Q: The target is a SnoaL-like domain-containing protein from Mycobacteriales.

Target sequence: MTANFHPEITLREADCLPYPGVFTGIKAFREDLLGKLLAGLDLEVEEREVLDAGNGIVVVRMCGQFTSKHTGRSVQMPMVEIYQVVDGKIVDVDIYYKDAAAISKLYWER

Starting nanobody, numbered sequentially: QVQLQESGGGLVQPGGSLRLSCAASGTLNSRPFMGWYRQAPGKERELVASIYTLNGTDYAESVEGRFTISRDNVKNTLYLQMNSLKPEDTAMYYCRDELKESWGQGTQVTVSS

The two are predicted to dock like this:
């Protein structure tokens, strides 16, 4: 599947993560969410399954491994991202983690 | 061992084209956020193009319409097609796995008459 990002794409991060909320645009996602998380964590993400739910909704199941750059401890968990595609563009991504609290604990522990 | 290996750079005249390749160890499914960066002498490294999950793409304003990022999951290869090349595109080009923050060794692109 190939789709361009909409310039006003919204990416919604889980409430329990260190930097929760809505990020508008890929630049904000890359700099204000991903960049900040990567200051404290090494992330490995592997796509497992792509499901077409109809009506422009695509569900991506994946596995994430999160390793603290401070302590070296790791957690691994299933993740889901739900994509909304409208007129060939990705307009929204809603991000879910099976145990978001574990990721925040890993990030903040010293 | 080298996890990302760029190739395809070279010397080309203005208006010409080059296609850069980045061979990745493992599968590109495990590298869902990839990008091409470049660094000209005396300048900071800058993002040129990125490709994300579901092949979502984004480009620097200076290259939009001229460059195309793509990937081939069968060959585990990331590409940058560069058309209508200008002297200002002269730089060392790097591929990067954005999640692992790992870089390739770079491939030189030189555009001069």
């Amino acid at each position: 599947m190939t789709a361009n990002f909409h310039p006003e794409i919204t990416l919604r991060e889980a409430d329990c993560l260190p930097y929760p909320g809505v990020f508008t645009g890929i630049k904000a996602f890359r700099e204000d969410l991903l960049g900040k998380l990567l200051a404290g964590l090494d992330l490995e993400v592997e796509e497992r399954e792509v499901l077409d739910a109809g009506n422009g909704i695509v569900v991506v199941r994946m596995c994430g491994q999160f390793t603290s750059k401070h302590t070296g401890r790791s957690v691994q968990m299933p993740m889901v991202e739900i994509y909304q595609v409208v007129d060939g563009k990705i307009v929204d991504v809603d991000i879910y983690y099976k145990d978001a609290a574990a990721i925040s604990k890993l990030y903040w522990e010293r | 061992q080298v996890q990302l290996q760029e190739s395809g750079g070279g010397l080309v005249q203005p208006g010409g084209s080059l296609r850069l390749s980045c061979a990745a160890s493992g599968t590109l499914n495990s590298r869902p956020f990839m990008g091409w960066y470049r660094q000209a002498p005396g300048k900071e490294r800058e993002l040129v193009a990125s490709i994300y999950t579901l092949n979502g793409t984004d480009y620097a304003e200076s290259v939009e319409g001229r460059f195309t990022i793509s990937r081939d999951n069968v060959k585990n290869t990331l590409y940058l097609q560069m058309n209508s090349l200008k002297p200002e595109d002269t730089a060392m080009y790097y591929c990067r796995d954005e999640l692992k923050e790992s870089w390739g060794q770079g491939t030189q692109v030189t555009v001069s008459s």

A: Every structure and effect here is computed, and none rests on a binding measurement.

Q: What does Ser30Leu + Leu54Ile do to the nanobody?

A: It is predicted to be neutral, so the starting design remains the baseline. In CDR1, Ser30 only grazes target Val45 and Glu46, whereas leucine rests against Glu46. In CDR2, Ile54 keeps leucine's contacts with target Val58 and Tyr83 but exchanges Met1 and Val60 for Ile90, perhaps an even trade of nonpolar surface.

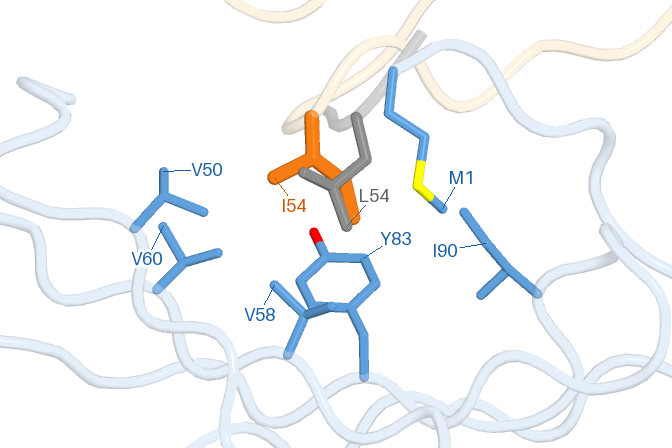
Leu54Ile near target Met1, Val58, Val60, Tyr83 and Ile90, with the old side chain gray, the new one orange and target residues blue. These views use one predicted model apiece and draw its polar contacts as dashes; the text follows the consensus of the predictions, so the two can differ.

Q: How does Tyr52Arg + Thr53Pro fare?

A: It underperforms badly in silico. In the baseline's CDR2, Tyr52 lies against target Phe5 and Phe29, and Thr53 against target Tyr83. The variant has no reliable pose. A charge beside aromatic rings or a proline constraining the loop could be responsible.

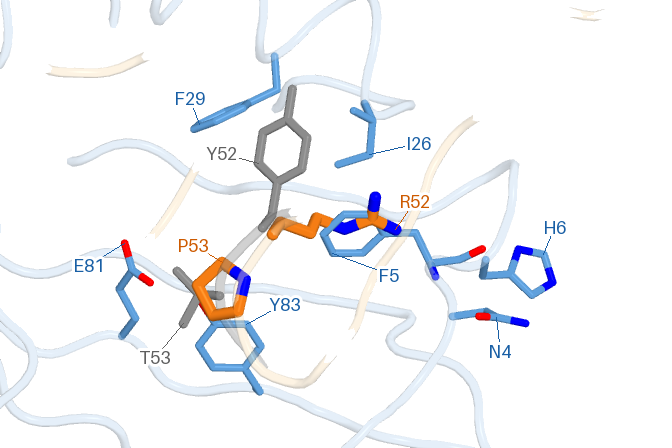
Tyr52Arg + Thr53Pro overlaid on the baseline pose, near target Phe5, Phe29 and Tyr83.

Q: And Phe33Trp + Lys100Trp?

A: This is a much poorer predicted binder, with no dependable placement. Phe33 in CDR1 normally meets the helical target residues Phe29 and Leu34, while Lys100 in CDR3 lies along target Glu44. Tryptophan may be too bulky at either site, and it removes a positive charge near an acidic residue.

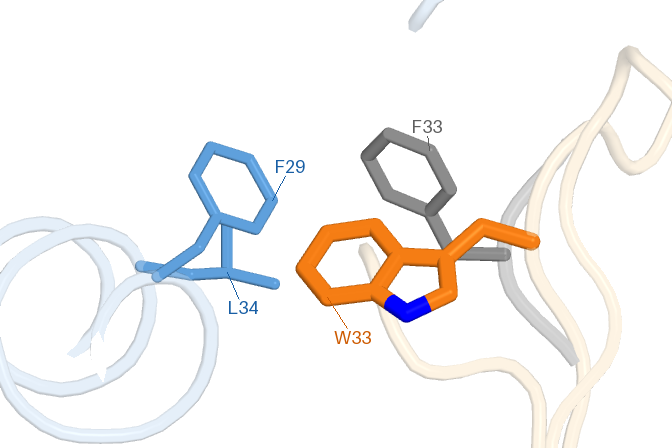
Phe33Trp superimposed on the baseline pose, beside target Phe29 and Leu34.

Q: What about Tyr52Asp + Lys100Asn?

A: The modelled interface deteriorates sharply, leaving new contacts uncertain. Aspartate is a small, charged substitute for the ring against target Phe5 and Phe29, and asparagine lacks lysine's reach and charge near target Glu44. Either loss could matter.

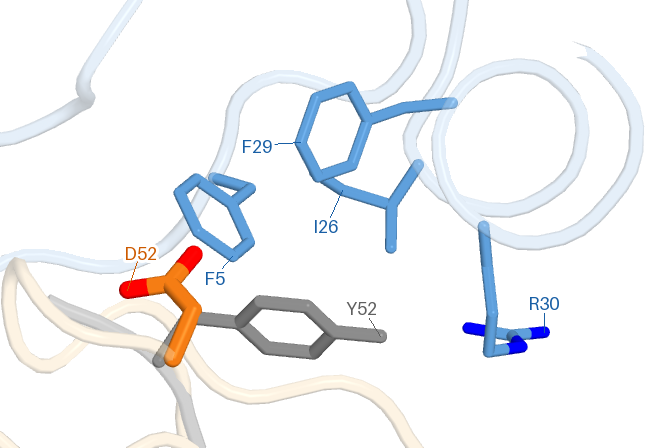
Tyr52Asp laid over the baseline pose, with target Phe5, Ile26, Phe29 and Arg30.

Q: What happens with Asn55Gly + Gly56Pro in CDR2?

A: The pair is predicted to be strongly deleterious. Asn55 originally touches target Thr2, and Gly56 brushes target Ala3 and Phe5. No trustworthy pose emerges. Glycine permits backbone angles that proline forbids, so the loop may lose the shape that fits the target's N-terminus.

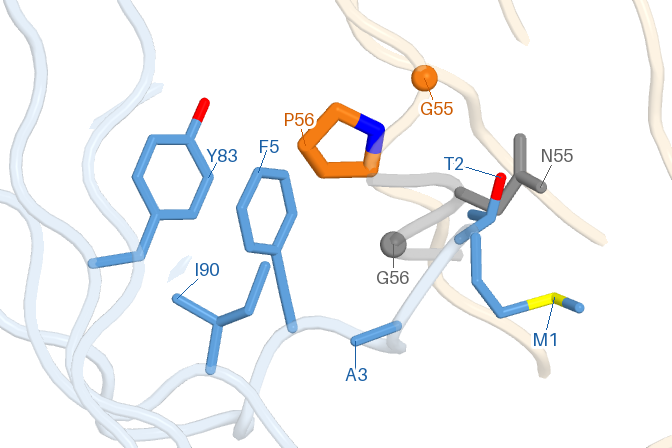
Asn55Gly + Gly56Pro beside target Met1, Thr2, Ala3 and Phe5.

Q: Suppose the mutations are Gly56Pro + Thr57Trp?

A: That variant also underperforms heavily in silico and cannot be placed with confidence. Tryptophan replaces the small threonine that hydrogen-bonds to target Asn4. Pro56 is a suspect in both this variant and the previous one, though it never appears alone.

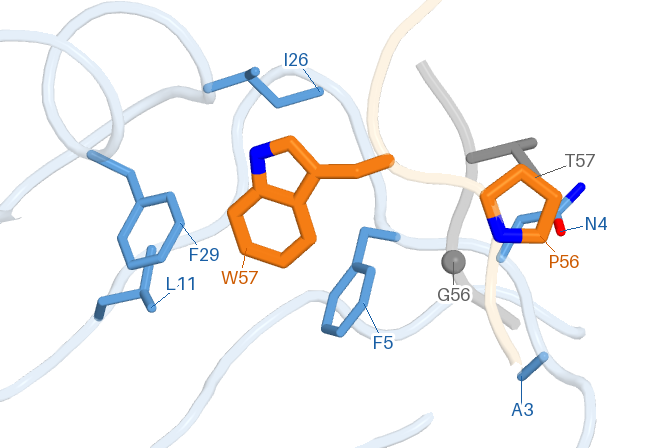
Gly56Pro + Thr57Trp near target Ala3, Asn4 and Phe5.

Q: How about Tyr52Trp + Asp58Arg?

A: It is a far poorer predicted binder, with an unresolved pose. Tryptophan preserves aromatic character but may not fit against target Phe5 and Phe29. Asp58, in CDR2, only skims target Ile26, and reversing its charge could be unfavorable near target Lys27 and Arg30.

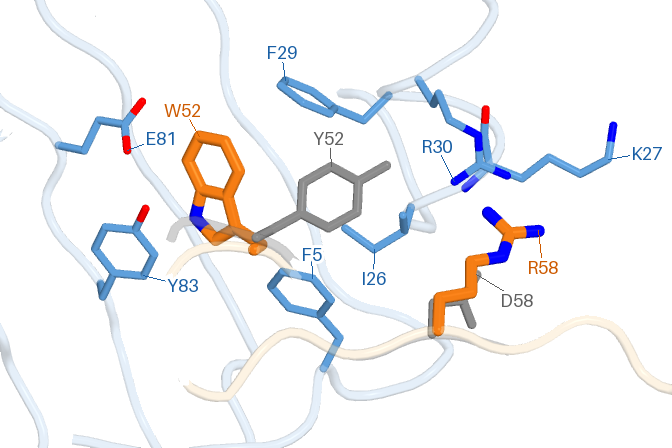
Tyr52Trp + Asp58Arg overlaid on the baseline pose, near target Phe5, Ile26, Lys27, Phe29 and Arg30.

Q: What comes of Pro32Val + Tyr52Lys?

A: The modelled interface deteriorates severely, and no convincing arrangement appears. Pro32 sits against Val45 on a target strand, and valine, though still nonpolar, may loosen CDR1. Lysine meanwhile brings a charge to the site facing target Phe5 and Phe29, a plausible further cost.

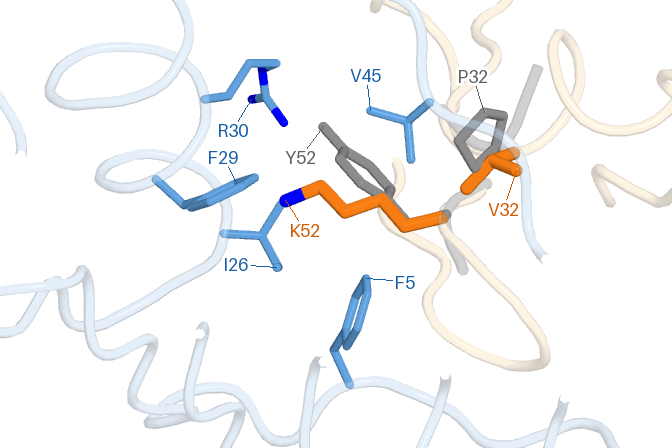
Pro32Val + Tyr52Lys superimposed on the baseline pose, with target Phe5, Phe29 and Val45.

Q: What is the effect of Arg31Ala + Leu99Ala?

A: It is predicted to be roughly neutral, and the baseline stands. In CDR1, Ala31 loses arginine's faint contact with target Val45. In CDR3, Ala99 gives up leucine's packing against target Leu34, Leu43 and Val45, but its backbone hydrogen-bonds to target Lys69.

The nanobody also shifts. Its Ser30 gains a backbone hydrogen bond with target Val45, Pro32 reaches target Leu43, and Phe33 swaps target Phe29 for Leu38. Its Leu54 and Glu101 lose target Val58 and Leu38, respectively. The gains may simply offset the losses.

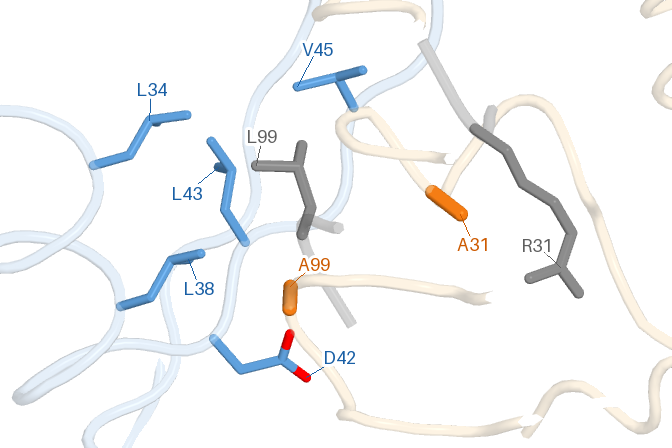
Arg31Ala + Leu99Ala near target Leu34, Leu38, Leu43 and Val45.

Q: And Leu54Ile + Glu98Gln?

A: This pair underperforms by a wide margin in silico, without a credible pose. Ile54 was tolerated alongside Leu30, which casts suspicion on Gln98 or the combination. Yet Glu98, in CDR3, hardly meets target Leu38, so the contacts do not explain the drop.

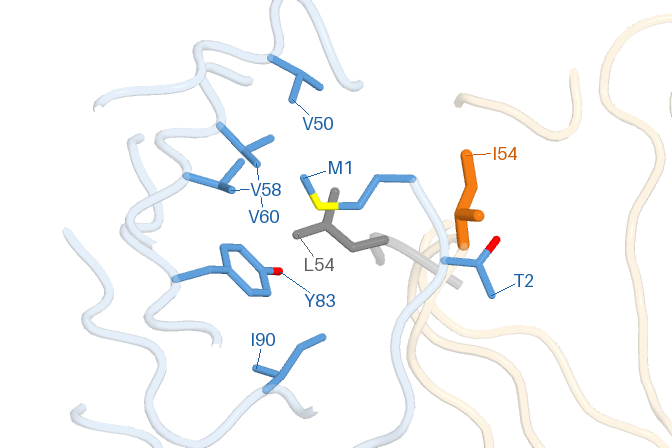
Leu54Ile laid over the baseline pose, near target Met1, Val58, Val60 and Tyr83.

Q: How does Tyr52Gly + Leu54Arg compare?

A: It is predicted to be highly deleterious, and its position on the target is unclear. Glycine removes the ring facing target Phe5 and Phe29, while arginine puts a charge where leucine met target Met1, Val58, Val60 and Tyr83. Two hydrophobic contact sites probably suffer together.

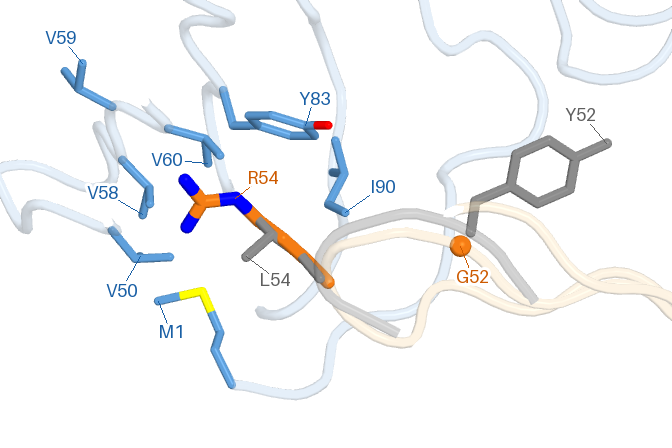
Tyr52Gly + Leu54Arg overlaid on the baseline pose, with target Met1, Val58, Val60 and Tyr83.

Q: What about Leu54Ile + Leu99Ile?

A: It outperforms the baseline in silico, and both mutations are carried forward. Ile54 again trades target Met1 and Val60 for Ile90, keeping Val58 and Tyr83. Ile99 holds target Leu34 and Leu43 but releases Val45, and the nanobody's Tyr52 now also reaches target Tyr83. Isoleucine branches closer to the backbone than leucine and may fit these nonpolar patches better, although neither mutation can be credited alone.

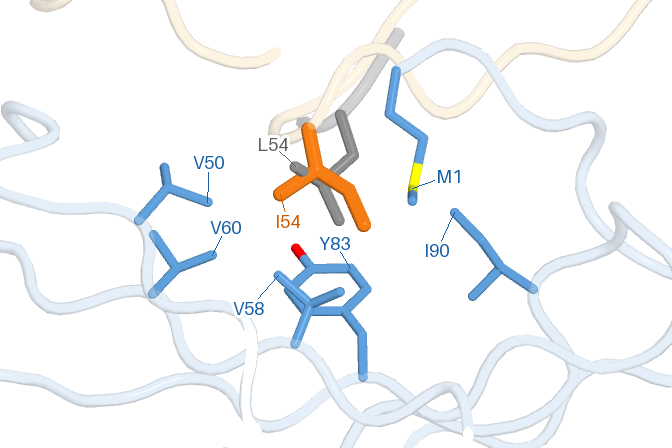
Leu54Ile among target Met1, Val58, Val60, Tyr83 and Ile90.

Q: On that baseline, what does Ser30Leu + Asp58Phe do?

A: The result is a much poorer predicted binder with no settled pose. Ser30 lightly touches target Val45 and Glu46, as Asp58 does target Phe5 and Ile26. Leu30 was tolerated earlier, so crowding or lost charge at position 58 is plausible, but such slight contacts explain little.

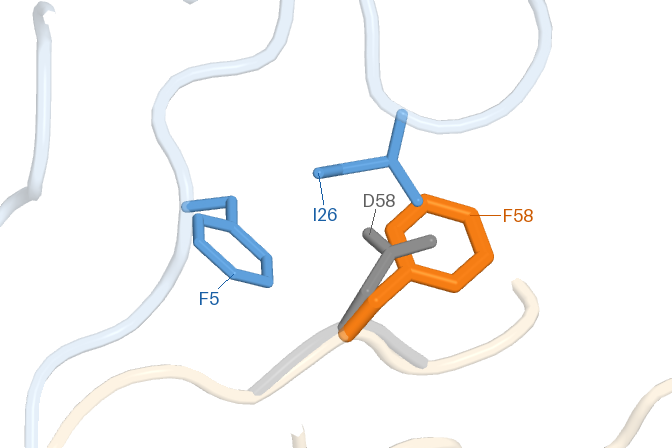
Asp58Phe superimposed on the baseline pose, beside target Phe5 and Ile26.

Q: What follows from Tyr52Phe + Asn55Arg?

A: The modelled interface improves, and this variant becomes the baseline. Tyr52 had touched target Phe5, Phe29 and Tyr83 and hydrogen-bonded to Glu81. Lacking the hydroxyl, Phe52 settles among target Phe5, Ile26, Phe29, Arg30 and Leu34, a mostly nonpolar setting that seems to suit a plain ring.

Where Asn55 merely touched target Thr2, Arg55 forms a salt bridge with target Glu47, lies against Met1 and Tyr83, and hydrogen-bonds to the Met1 backbone. Its own backbone bonds to target Ala3 and Tyr83.

The pose moves too. The nanobody's Ser30 makes a backbone hydrogen bond with target Val45, and Arg31 pairs with target Asp42 and bonds to the Leu43 backbone. Phe33 leaves target Phe29 and Leu34, and Thr53 stops packing against target Tyr83. The gain may reflect this whole rearrangement.

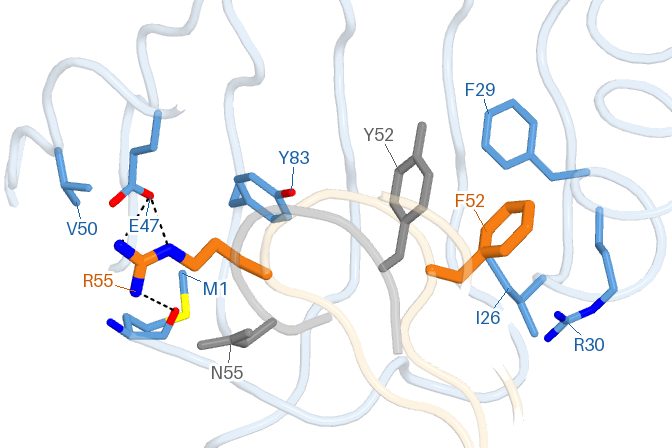
Tyr52Phe + Asn55Arg with the old binder laid onto the new pose, near target Met1, Ile26, Phe29, Arg30, Glu47 and Tyr83.

Q: How does Ser50Glu + Gly56Phe turn out?

A: It is predicted to be very deleterious, with no reliable placement. Ser50 in CDR2 hydrogen-bonds to target Arg30, and glutamate, despite its complementary charge, may be too long. Phenylalanine could also crowd the spot where Gly56 skirts target Ala3, Phe5 and Ile90.

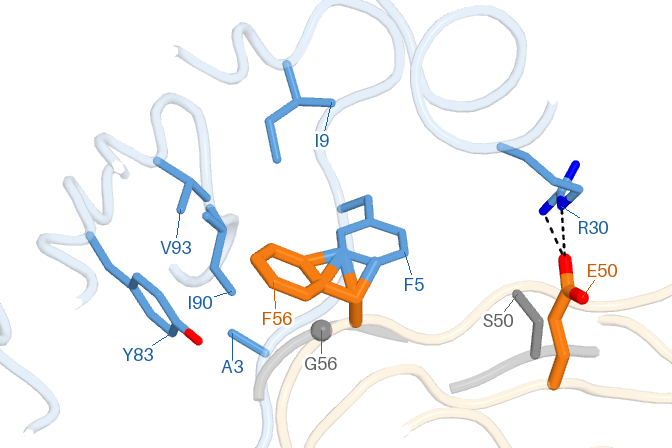
Ser50Glu + Gly56Phe near target Ala3, Phe5, Arg30 and Ile90.

Q: What if Arg55Asn + Ile99Leu restores two starting residues?

A: That underperforms the baseline in silico. Asn55 touches only target Thr2, giving up arginine's salt bridge and hydrogen bonds. Leu99 meets target Leu34, whereas Ile99 in this baseline contacts target Leu38, Asp42 and Leu43 and bonds through its backbone to Lys69.

As the pose shifts, the nanobody's Phe33 regains target Phe29 and Leu34, and Ile54 regains target Ile90, but the polar links from Ser30 and Arg31 disappear. Phe52 is still present, so it apparently cannot sustain that arrangement without Arg55, Ile99 or both.

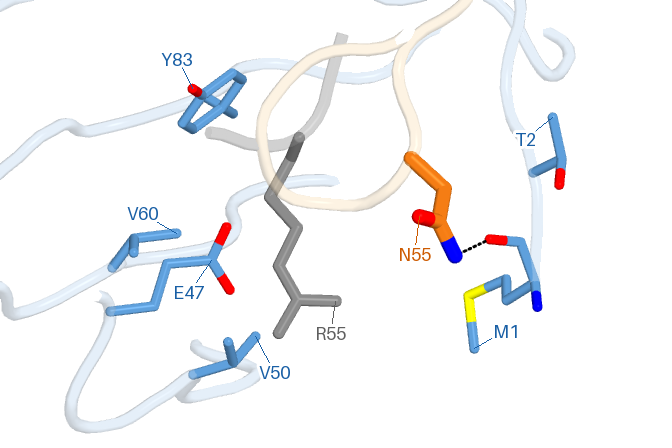
Arg55Asn beside target Met1, Thr2, Glu47 and Tyr83.

Q: And Ser50Arg + Arg55Tyr?

A: The modelled interface deteriorates drastically, and the pose becomes uncertain. Arg50 puts a positive charge where serine bonded to target Arg30, inviting repulsion. Tyr55 cannot reproduce arginine's salt bridge to target Glu47. Either could account for the result.

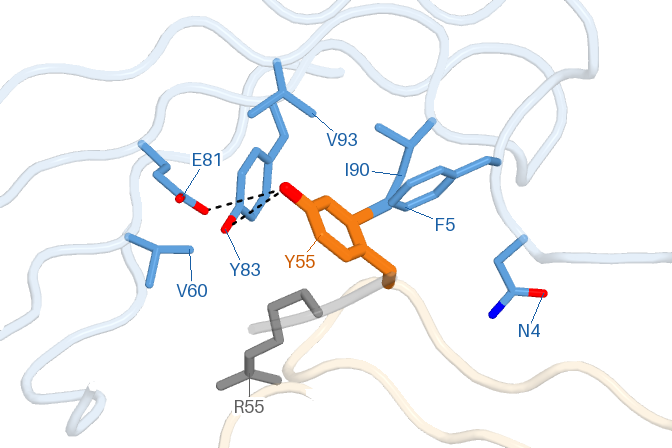
Ser50Arg + Arg55Tyr near target Phe5, Val60, Glu81 and Tyr83.

Q: Which design comes out best overall?

A: The one carrying Tyr52Phe + Leu54Ile + Asn55Arg + Leu99Ile. It is a far better predicted binder than the start, with moderate confidence in its modelled interface.

Its sequence is: QVQLQESGGGLVQPGGSLRLSCAASGTLNSRPFMGWYRQAPGKERELVASIFTIRGTDYAESVEGRFTISRDNVKNTLYLQMNSLKPEDTAMYYCRDEIKESWGQGTQVTVSS

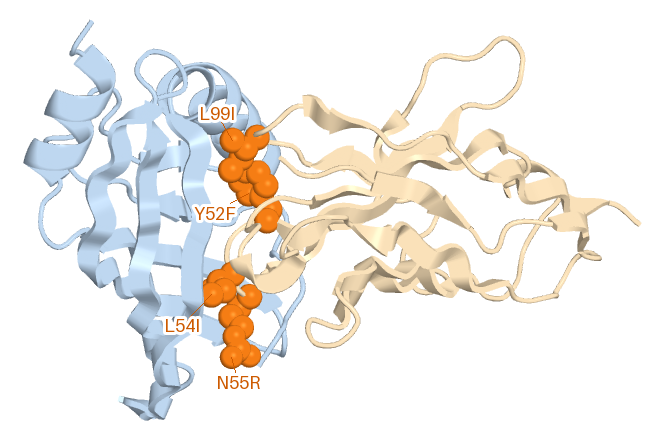
The whole final complex, with the target pale blue, the binder pale orange and side chains that differ from the start as orange spheres.

Q: What does this target want from a binder?

A: The predictions favor a CDR2 with phenylalanine at 52 against target Phe5 and the helical face around Phe29, isoleucine at 54 against target Val60, Met62 and Tyr83, and arginine at 55 reaching target Glu47. Small residues accompany them: Ser50 bonds to target Arg30, Thr53 to Tyr83, and Thr57 to Asn4 and the neighboring backbone, with glycine kept at 56.

In CDR1 and CDR3, they favor nonpolar Pro32, Phe33 and Ile99 over target Leu33, Leu38, Leu43 and Val45, bordered by Arg31 and Lys100 pairing with target Asp42. Ser30 bonds to the target's Val45 backbone, and framework Glu64 pairs with target Lys89.

They disfavor charged residues, glycine or tryptophan at 52, proline at 53 or 56, long charged side chains at 50, and added bulk at 33 or 56 to 58. Because every mutation comes with a partner, these preferences remain inferences about individual positions.